# Substitutions in a nanobody against a PqqD family chaperone

The target is an HPr-rel-A system PqqD family peptide chaperone from Undibacterium, or possibly one domain of it.

Target sequence: MSHIIKKNPPLSPLWSLASPAQLCIRVWEDDETAVVYDARSGDTHLIEPLGLAILSLLRDEPHNIASINLQLTSLYAPEDHVSIFDLIPTVLRDMHDVGLIVEIPA

Starting nanobody sequence: QVKLEESGGGLVQAGGSLRLSCAASGSTLGILMTGWFRQAPGKEREFVAEILSIGGGTYYADSVKGRFTIYRDNYKNTVYLQMNSLKPEDTAVYYCNAFNIKEWRNYWGQGTQVTVSS

A model of the two together, with the target as the first chain:
Amino acid sequence: MSHIIKKNPPLSPLWSLASPAQLCIRVWEDDETAVVYDARSGDTHLIEPLGLAILSLLRDEPHNIASINLQLTSLYAPEDHVSIFDLIPTVLRDMHDVGLIVEIPA
Amino acid sequence: QVKLEESGGGLVQAGGSLRLSCAASGSTLGILMTGWFRQAPGKEREFVAEILSIGGGTYYADSVKGRFTIYRDNYKNTVYLQMNSLKPEDTAVYYCNAFNIKEWRNYWGQGTQVTVSS
């Protein structure tokens, strides 16, 4: 039996929700507001639309930035793609800085 | 703008099954989530299930988990709710819902009645 399976080269880090069971996303259509409640700290974080899309995707499974970019293309018209992709690293960093997401090894 | 049309409701005996359909017409650009809510007479509208347009994630209310399955047919722009092991408590008007993240707006169908007799 071969115990060594040739694997793809490492990709960029995967992003994951920091604590999926303890992060609650709420959307208020009347106030055009989304928030994440963090049961670990009791903190509430206002979430911009791009952050909501990313957090929603991460509720299902971890993604690297290339996969996030690919998945988000279906939500936006092609003329918006460059500006959206330019924003994604900043949105990820901001959510990481407040403890909503973490990097995990690919 | 998207328009949602539900179908598949009806009368069924407890323990039976139904499949609801939610057909989307018009533009679906910006739709992040599509799903189902239900409302029984005299009660608040409650979440049942949703499916993401990206990544395929599905989510269920605890009361239906293991009995209901949500899924999508991309060729037909249709989201389905397979409801198995139905209980009288599932009796309600079921509404299809889609959330457009770009418009920050929910769209609702007109609802389809599901009645589960004992």
């Amino acid at each position: 039996m071969s115990h060594i399976i040739k694997k793809n080269p490492p990709l960029s880090p995967l992003w994951s929700l920091a604590s999926p069971a303890q992060l609650c996303i709420r959307v208020w259509e009347d106030d055009e507001t989304a928030v994440v409640y963090d049961a670990r700290s009791g903190d509430t974080h206002l979430i911009e639309p791009l952050g909501l899309a990313i957090l929603s995707l991460l509720r299902d499974e971890p993604h690297n930035i290339a996969s996030i970019n690919l998945q988000l293309t279906s939500l936006y018209a092609p003329e918006d793609h460059v500006s959206i992709f330019d924003l994604i690293p900043t949105v990820l960093r901001d959510m990481h800085d407040v403890g909503l997401i973490v990097e995990i090894p690919a | 703008q998207v328009k949602l049309e539900e179908s598949g409701g009806g009368l069924v005996q407890a323990g039976g099954s139904l499949r609801l359909s939610c057909a989307a017409s018009g533009s679906t650009l910006g739709i992040l989530m599509t799903g189902w809510f239900r409302q029984a007479p005299g009660k608040e509208r409650e979440f049942v299930a949703e499916i993401l347009s990206i990544g395929g994630g599905t989510y269920y209310a605890d009361s239906v988990k293991g009995r209901f399955t949500i899924y999508r047919d991309n060729y037909k722009n249709t989201v389905y709710l397979q409801m198995n092991s139905l209980k009288p408590e599932d009796t309600a008007v079921y509404y299809c819902n889609a959330f457009n993240i770009k418009e920050w707006r929910n769209y609702w169908g007109q609802g389809t009645q599901v009645t589960v007799s004992s």

The site on the target combined a strand region (V27 to A34), a helical surface running from P49 to D60, and a stretch from Q71 to A77 that ended in a loop. Numbering is sequential along each chain, with no antibody scheme applied. All structures and binding effects here are model predictions, and experiments might show something different.

Each step was compared with the baseline, the best design up to that point. Substitutions always refer to the nanobody and came in pairs, so their individual effects could only be inferred.

## Step 1: L32S and Y59F

Binder L32 lay against target L52, A53 and S56, while binder Y59 rested on target R59 and hydrogen-bonded to the D60 backbone. Modelled with the target, the variant seemed a far weaker binder. It had no reliable pose, but serine offers little nonpolar surface and phenylalanine lacks tyrosine's hydroxyl, so either could have mattered.

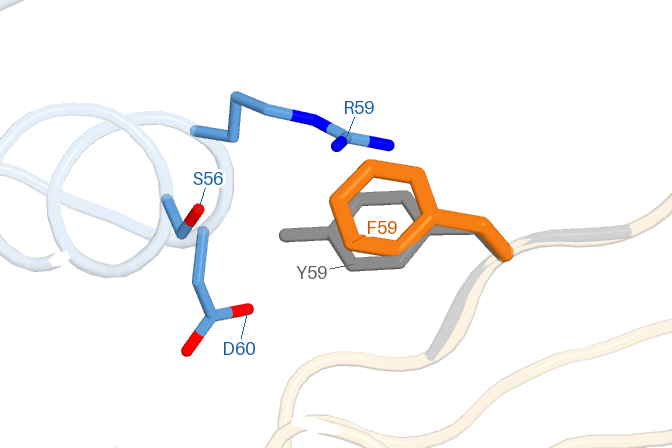
Y59F overlaid on the baseline pose near target S56, R59 and D60, with the old side chain gray, the new one orange and target residues blue. Here and below, any dashes link polar atoms that lie close in one sampled model; some don't hold up in repeat predictions, and the text doesn't count them.

## Step 2: L29T and E50F

Binder L29 touched target Y76 and A77, and binder E50 formed a salt bridge with target R59. The pair probably made a much worse binder, according to the model. Its placement was uncertain, though phenylalanine could not have supplied the charge for that bridge.

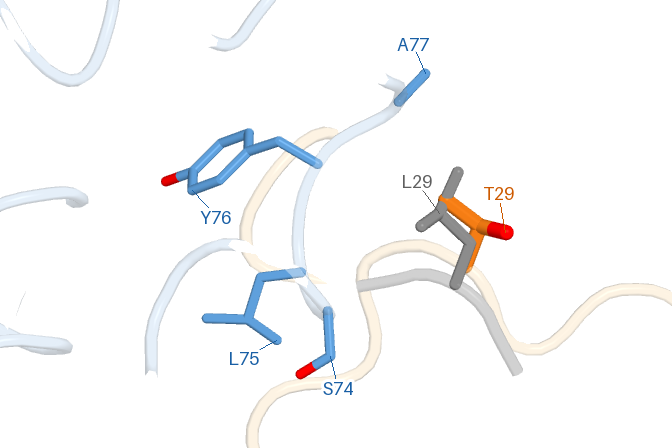
L29T beside target L75, Y76 and A77.

## Step 3: L52Y and W104N

Binder L52 touched target S56, and binder W104 spread across target V27, E32, T33, A34, P49 and L52. These substitutions produced a large predicted loss in binding. Tyrosine still reached target S56, but asparagine kept only P49, and the salt bridge to R59 disappeared. A small polar group probably could not replace the broad indole ring.

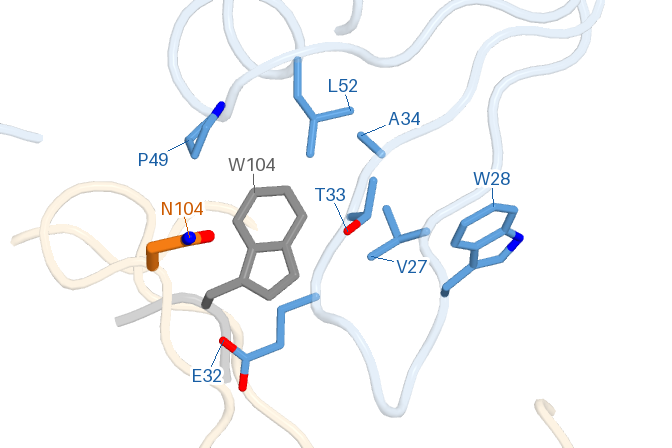
W104N among target V27, E32, T33, A34, P49 and L52.

## Step 4: L52Q and I54F

Next to binder L52 and its contact with target S56, binder I54 nestled against target L57, Q71 and L75. The variant was expected to stick far less well than the baseline. No dependable pose emerged, leaving glutamine's polarity and phenylalanine's bulk as possible causes.

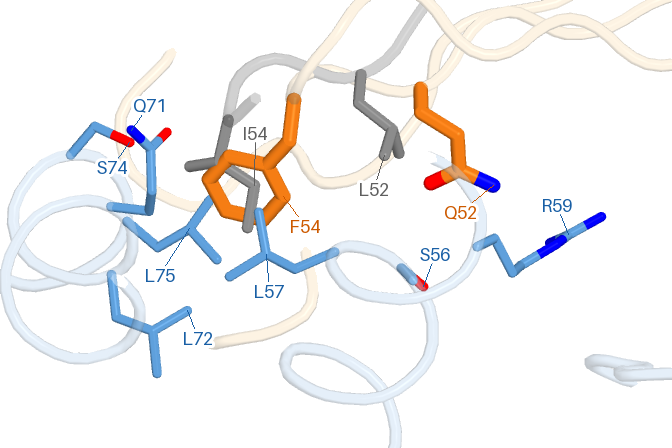
L52Q and I54F near target S56, L57, Q71 and L75.

## Step 5: K102H and N106S

Binder K102 formed a salt bridge with target D80, and binder N106 touched and hydrogen-bonded to target E29. The prediction placed this variant above the baseline. Histidine gave up the bridge but hydrogen-bonded to the target L75 backbone and leaned on Y76, while serine engaged target E29 through both side chain and backbone. These close contacts may have outweighed the lost charge pair. Both substitutions were carried forward.

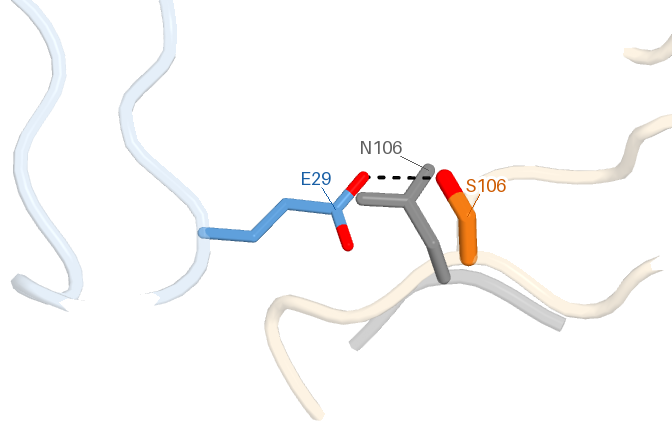
N106S beside target E29.

## Step 6: G30A and I101N

Binder G30 now only grazed target L75, whereas binder I101 covered target P49, L52 and A53. In the model, the variant appeared to bind far more weakly. Alanine added little, and asparagine hydrogen-bonded to the target P49 backbone but left L52 and A53. Binder W104 also lost a hydrogen bond to the target W28 backbone. This patch likely preferred nonpolar cover.

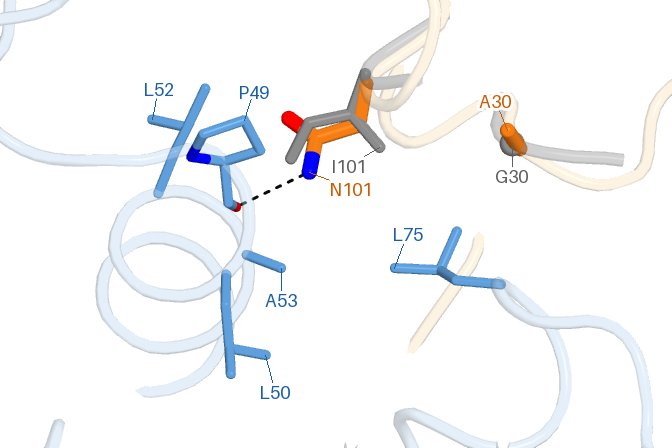
G30A and I101N near target P49, L52, A53 and L75.

## Step 7: I31Q and Y59D

Binder I31 brushed target L75, and binder Y59 lay on target R59. The computed result was probably a much poorer binder, with no trustworthy pose. Aspartate might have paired with the arginine, but it also removed a flat surface for that side chain to rest on.

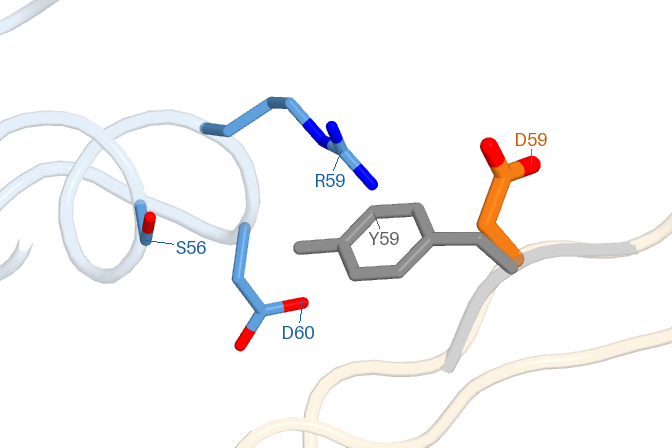
Y59D overlaid on the baseline pose near target R59 and D60.

## Step 8: L32F and G57S

Binder L32 sat on target L52 and A53, and binder G57 just reached target D60. The substitutions brought a steep drop in predicted binding. The complex could not be modelled with confidence; the ring may have crowded the helix, or the loop may have needed glycine's flexibility.

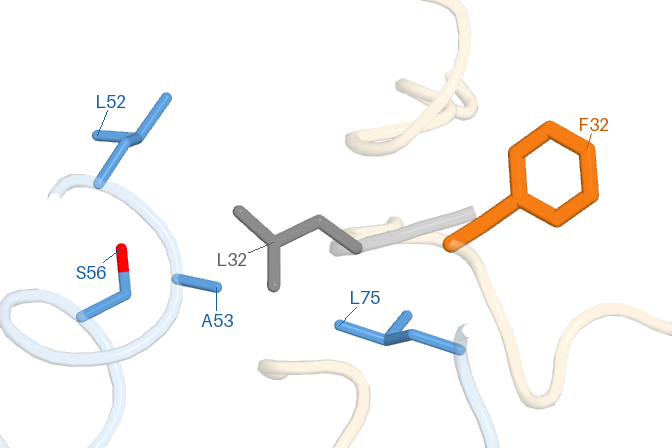
L32F overlaid on the baseline pose near target L52, A53 and S56.

## Step 9: E50W and I101L

Binder E50 paired with target R59, and binder I101 contacted target P49, L52 and A53. The variant was predicted to hold the target far less well. Tryptophan found no stable partner, and leucine kept target P49 and L52 but missed A53. Losing the salt bridge seemed the larger chemical change.

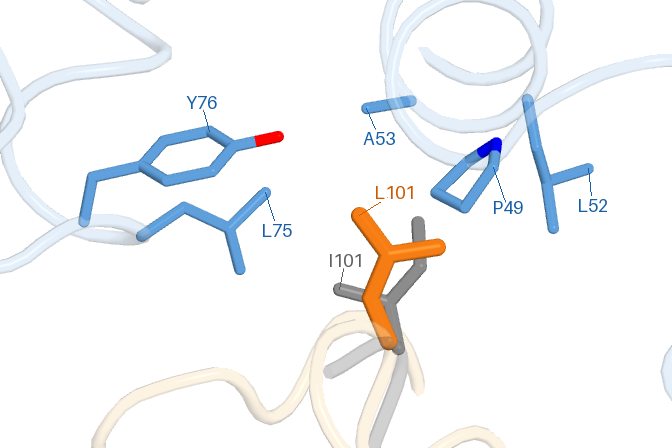
I101L against target P49, L52 and A53.

## Step 10: I54R and G55H

Binder I54 met target L57, Q71 and L75, and the backbone of binder G55 hydrogen-bonded to Q71. Modelling put the variant far below the baseline. Its pose was unresolved, but a charge among leucines and a bulky replacement for glycine were both plausible liabilities.

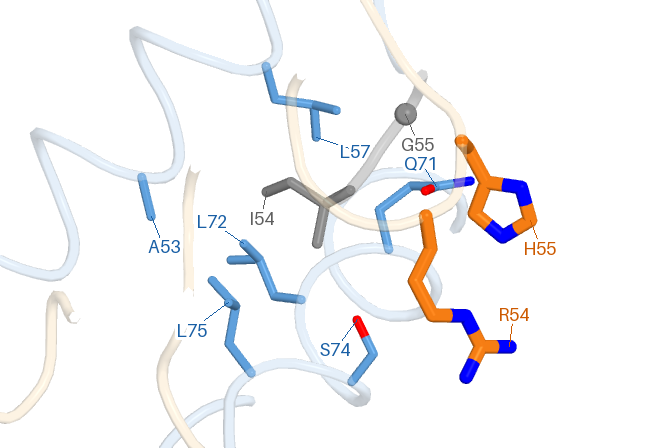
I54R and G55H overlaid on the baseline pose near target L57, Q71 and L75.

## Step 11: I101S and W104H

Binder I101 and W104 shared target P49 and L52, with W104 extending over the strand region. The modelled variant looked a far weaker binder. Serine barely reached the surface, and histidine touched target D31 and P49 and hydrogen-bonded to the E32 backbone. Binder S106 lost its bonds to target E29. The smaller side chains probably left too much of the site uncovered.

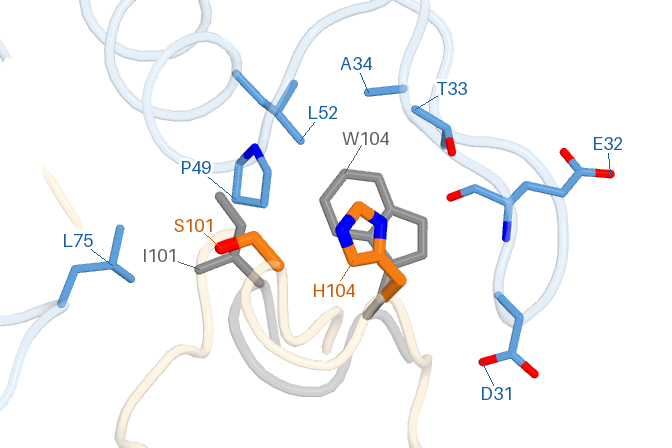
I101S and W104H near target D31, E32, P49 and L52.

## Step 12: E50I and Y59L

Binder E50 and Y59 both engaged target R59, through charge and packing respectively. The prediction pointed to a much worse binder. Neither replacement held a steady contact and the nanobody shifted, suggesting that the arginine had helped to position it.

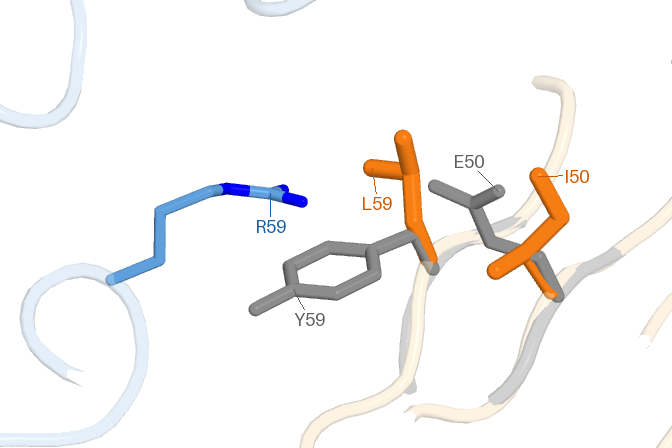
E50I and Y59L near target R59, with the earlier binder overlaid on the new pose.

## Step 13: L52D and S106D

Binder L52 touched target S56, and binder S106 hydrogen-bonded to target E29. The two aspartates caused a large loss in computed binding. Binder D52 gained a hydrogen bond to target S56 and a salt bridge to R59, but binder D106, while keeping its backbone bond, put a negative charge beside target E29. Repulsion, or the cost of stripping water from the new charges, may have outweighed the gains.

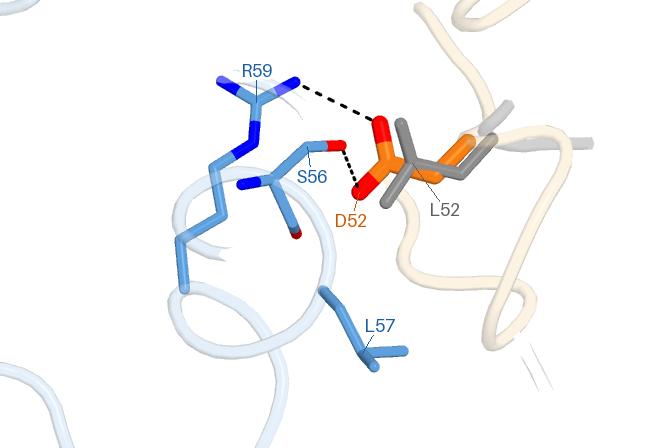
L52D beside target S56, L57 and R59.

## Step 14: L32M and G57I

Binder L32 rested on target L52 and A53, with binder G57 at the fringe of target D60. The variant was expected to bind much less tightly, and no convincing pose was found. Methionine preserved the nonpolar character, so suspicion fell on its shape or on the loss of glycine.

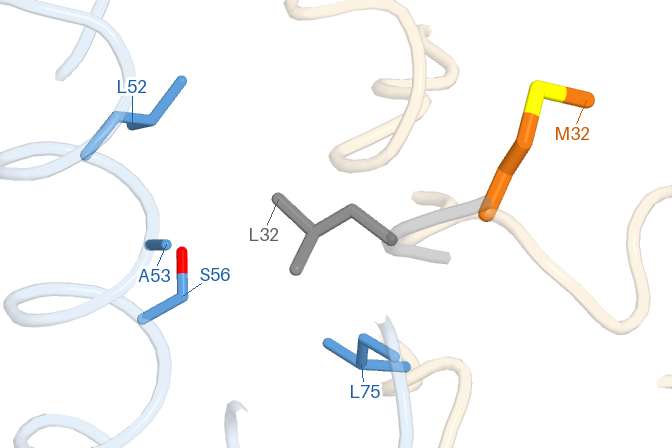
L32M near target L52, A53 and S56.

## Step 15: H102W and W104L

Binder H102 engaged target L75 and Y76, while binder W104 spanned the strand region and helix. The predicted binding fell below the baseline. The new tryptophan kept the bond to the target L75 backbone and added P49 and L50, but leucine lost target W28, E29, A34 and L52. Binder L32 also lost its packing. Extra bulk at 102 apparently did not compensate.

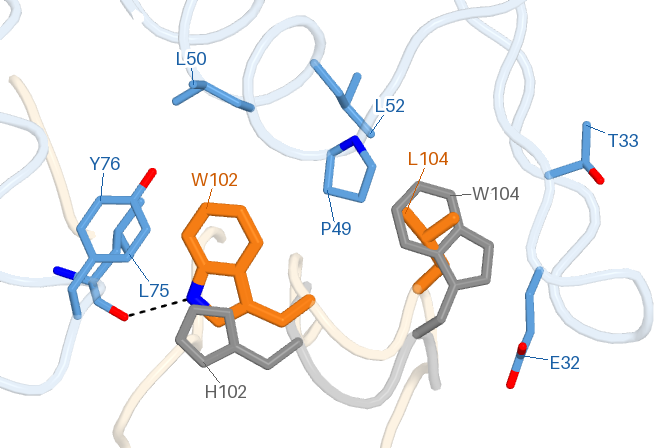
H102W and W104L near target E32, T33, P49, L75 and Y76.

## Step 16: G30L and W104A

Binder G30 skimmed target L75, and binder W104 made the broadest contact in the interface. The variant seemed far weaker in the model, which could not place it reliably. Alanine removed the whole ring system, probably leaving a gap.

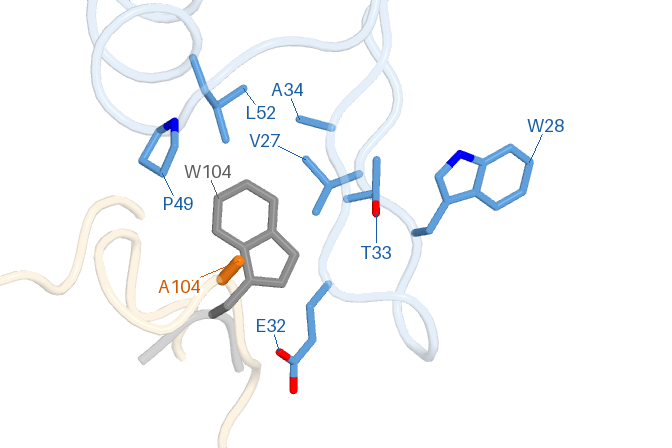
W104A near target V27, W28, A34, P49 and L52.

## Step 17: M33D and S106N

Binder M33 had no consistent target contact, and binder S106 hydrogen-bonded to target E29. This was probably a far worse binder by prediction, with an uncertain pose. Asparagine had been accommodated at 106 in the starting design, so the new charge at 33 was the likelier cause, though the contacts did not show why.

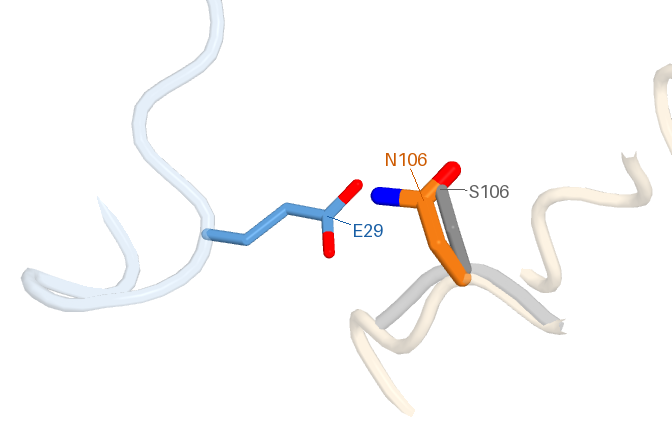
S106N overlaid on the baseline pose beside target E29.

## Step 18: L29V and L52F

Binder L29 lay against target Y76 and A77, and binder L52 against target S56. The pair produced a predicted loss in binding. Phenylalanine retained target S56, but valine only brushed the loop, and binder L32 lost target A53. Valine may simply have been too short.

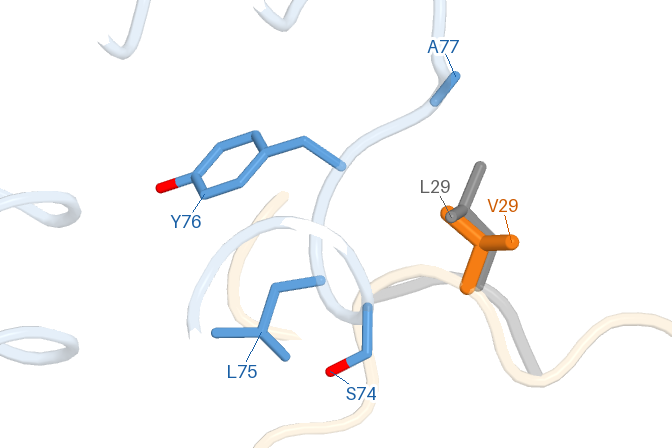
L29V beside target L75, Y76 and A77.

## Step 19: S53M and Y59W

Binder S53 lightly touched target S74 and L75, and binder Y59 rested on target R59. The variant was predicted to stick better than the baseline. Tryptophan covered both target R59 and D60, and binder L52 gained contact with target L57. Methionine made no lasting contact, so the wider ring was a plausible explanation, though an indirect effect of M53 remained possible. Both substitutions were kept.

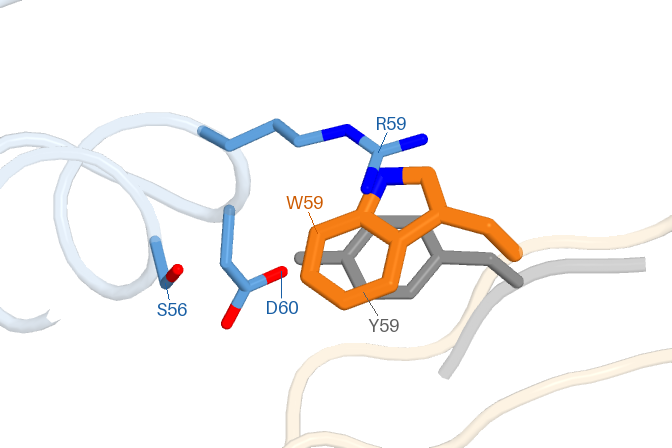
Y59W beside target S56, R59 and D60.

## The final design

The best design carried S53M, Y59W, K102H and N106S. Its predicted binding was far better than at the start, and its interface was modelled with confidence.

Final sequence: QVKLEESGGGLVQAGGSLRLSCAASGSTLGILMTGWFRQAPGKEREFVAEILMIGGGTWYADSVKGRFTIYRDNYKNTVYLQMNSLKPEDTAVYYCNAFNIHEWRSYWGQGTQVTVSS

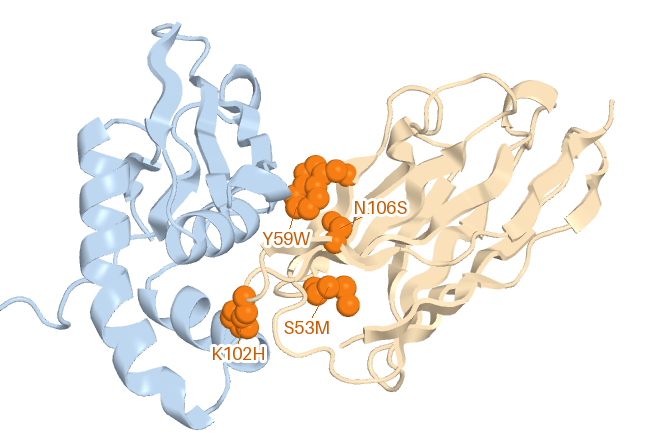
The final complex, with the target pale blue, the binder pale orange and side chains that differ from the start as orange spheres.

## What the predictions favored

The predictions favored a nonpolar core, with binder W104 bridging the target's strand region and helix, and binder I101 and L32 covering target L52 and A53. Binder L29, L52 and I54 extended that aliphatic cover toward target Y76, S56 and L57, respectively.

Around this core, they favored an acid at binder 50 and a broad aromatic at 59 for target R59, histidine at 102 for the target L75 backbone and Y76, and a small neutral hydrogen-bonding residue at 106 for target E29.

With the caution that no substitution was tested alone, the predictions argued against shrinking W104, putting polar groups in the core, removing the E50 charge, placing an acid beside target E29, or replacing the binder's glycines at 30, 55 and 57.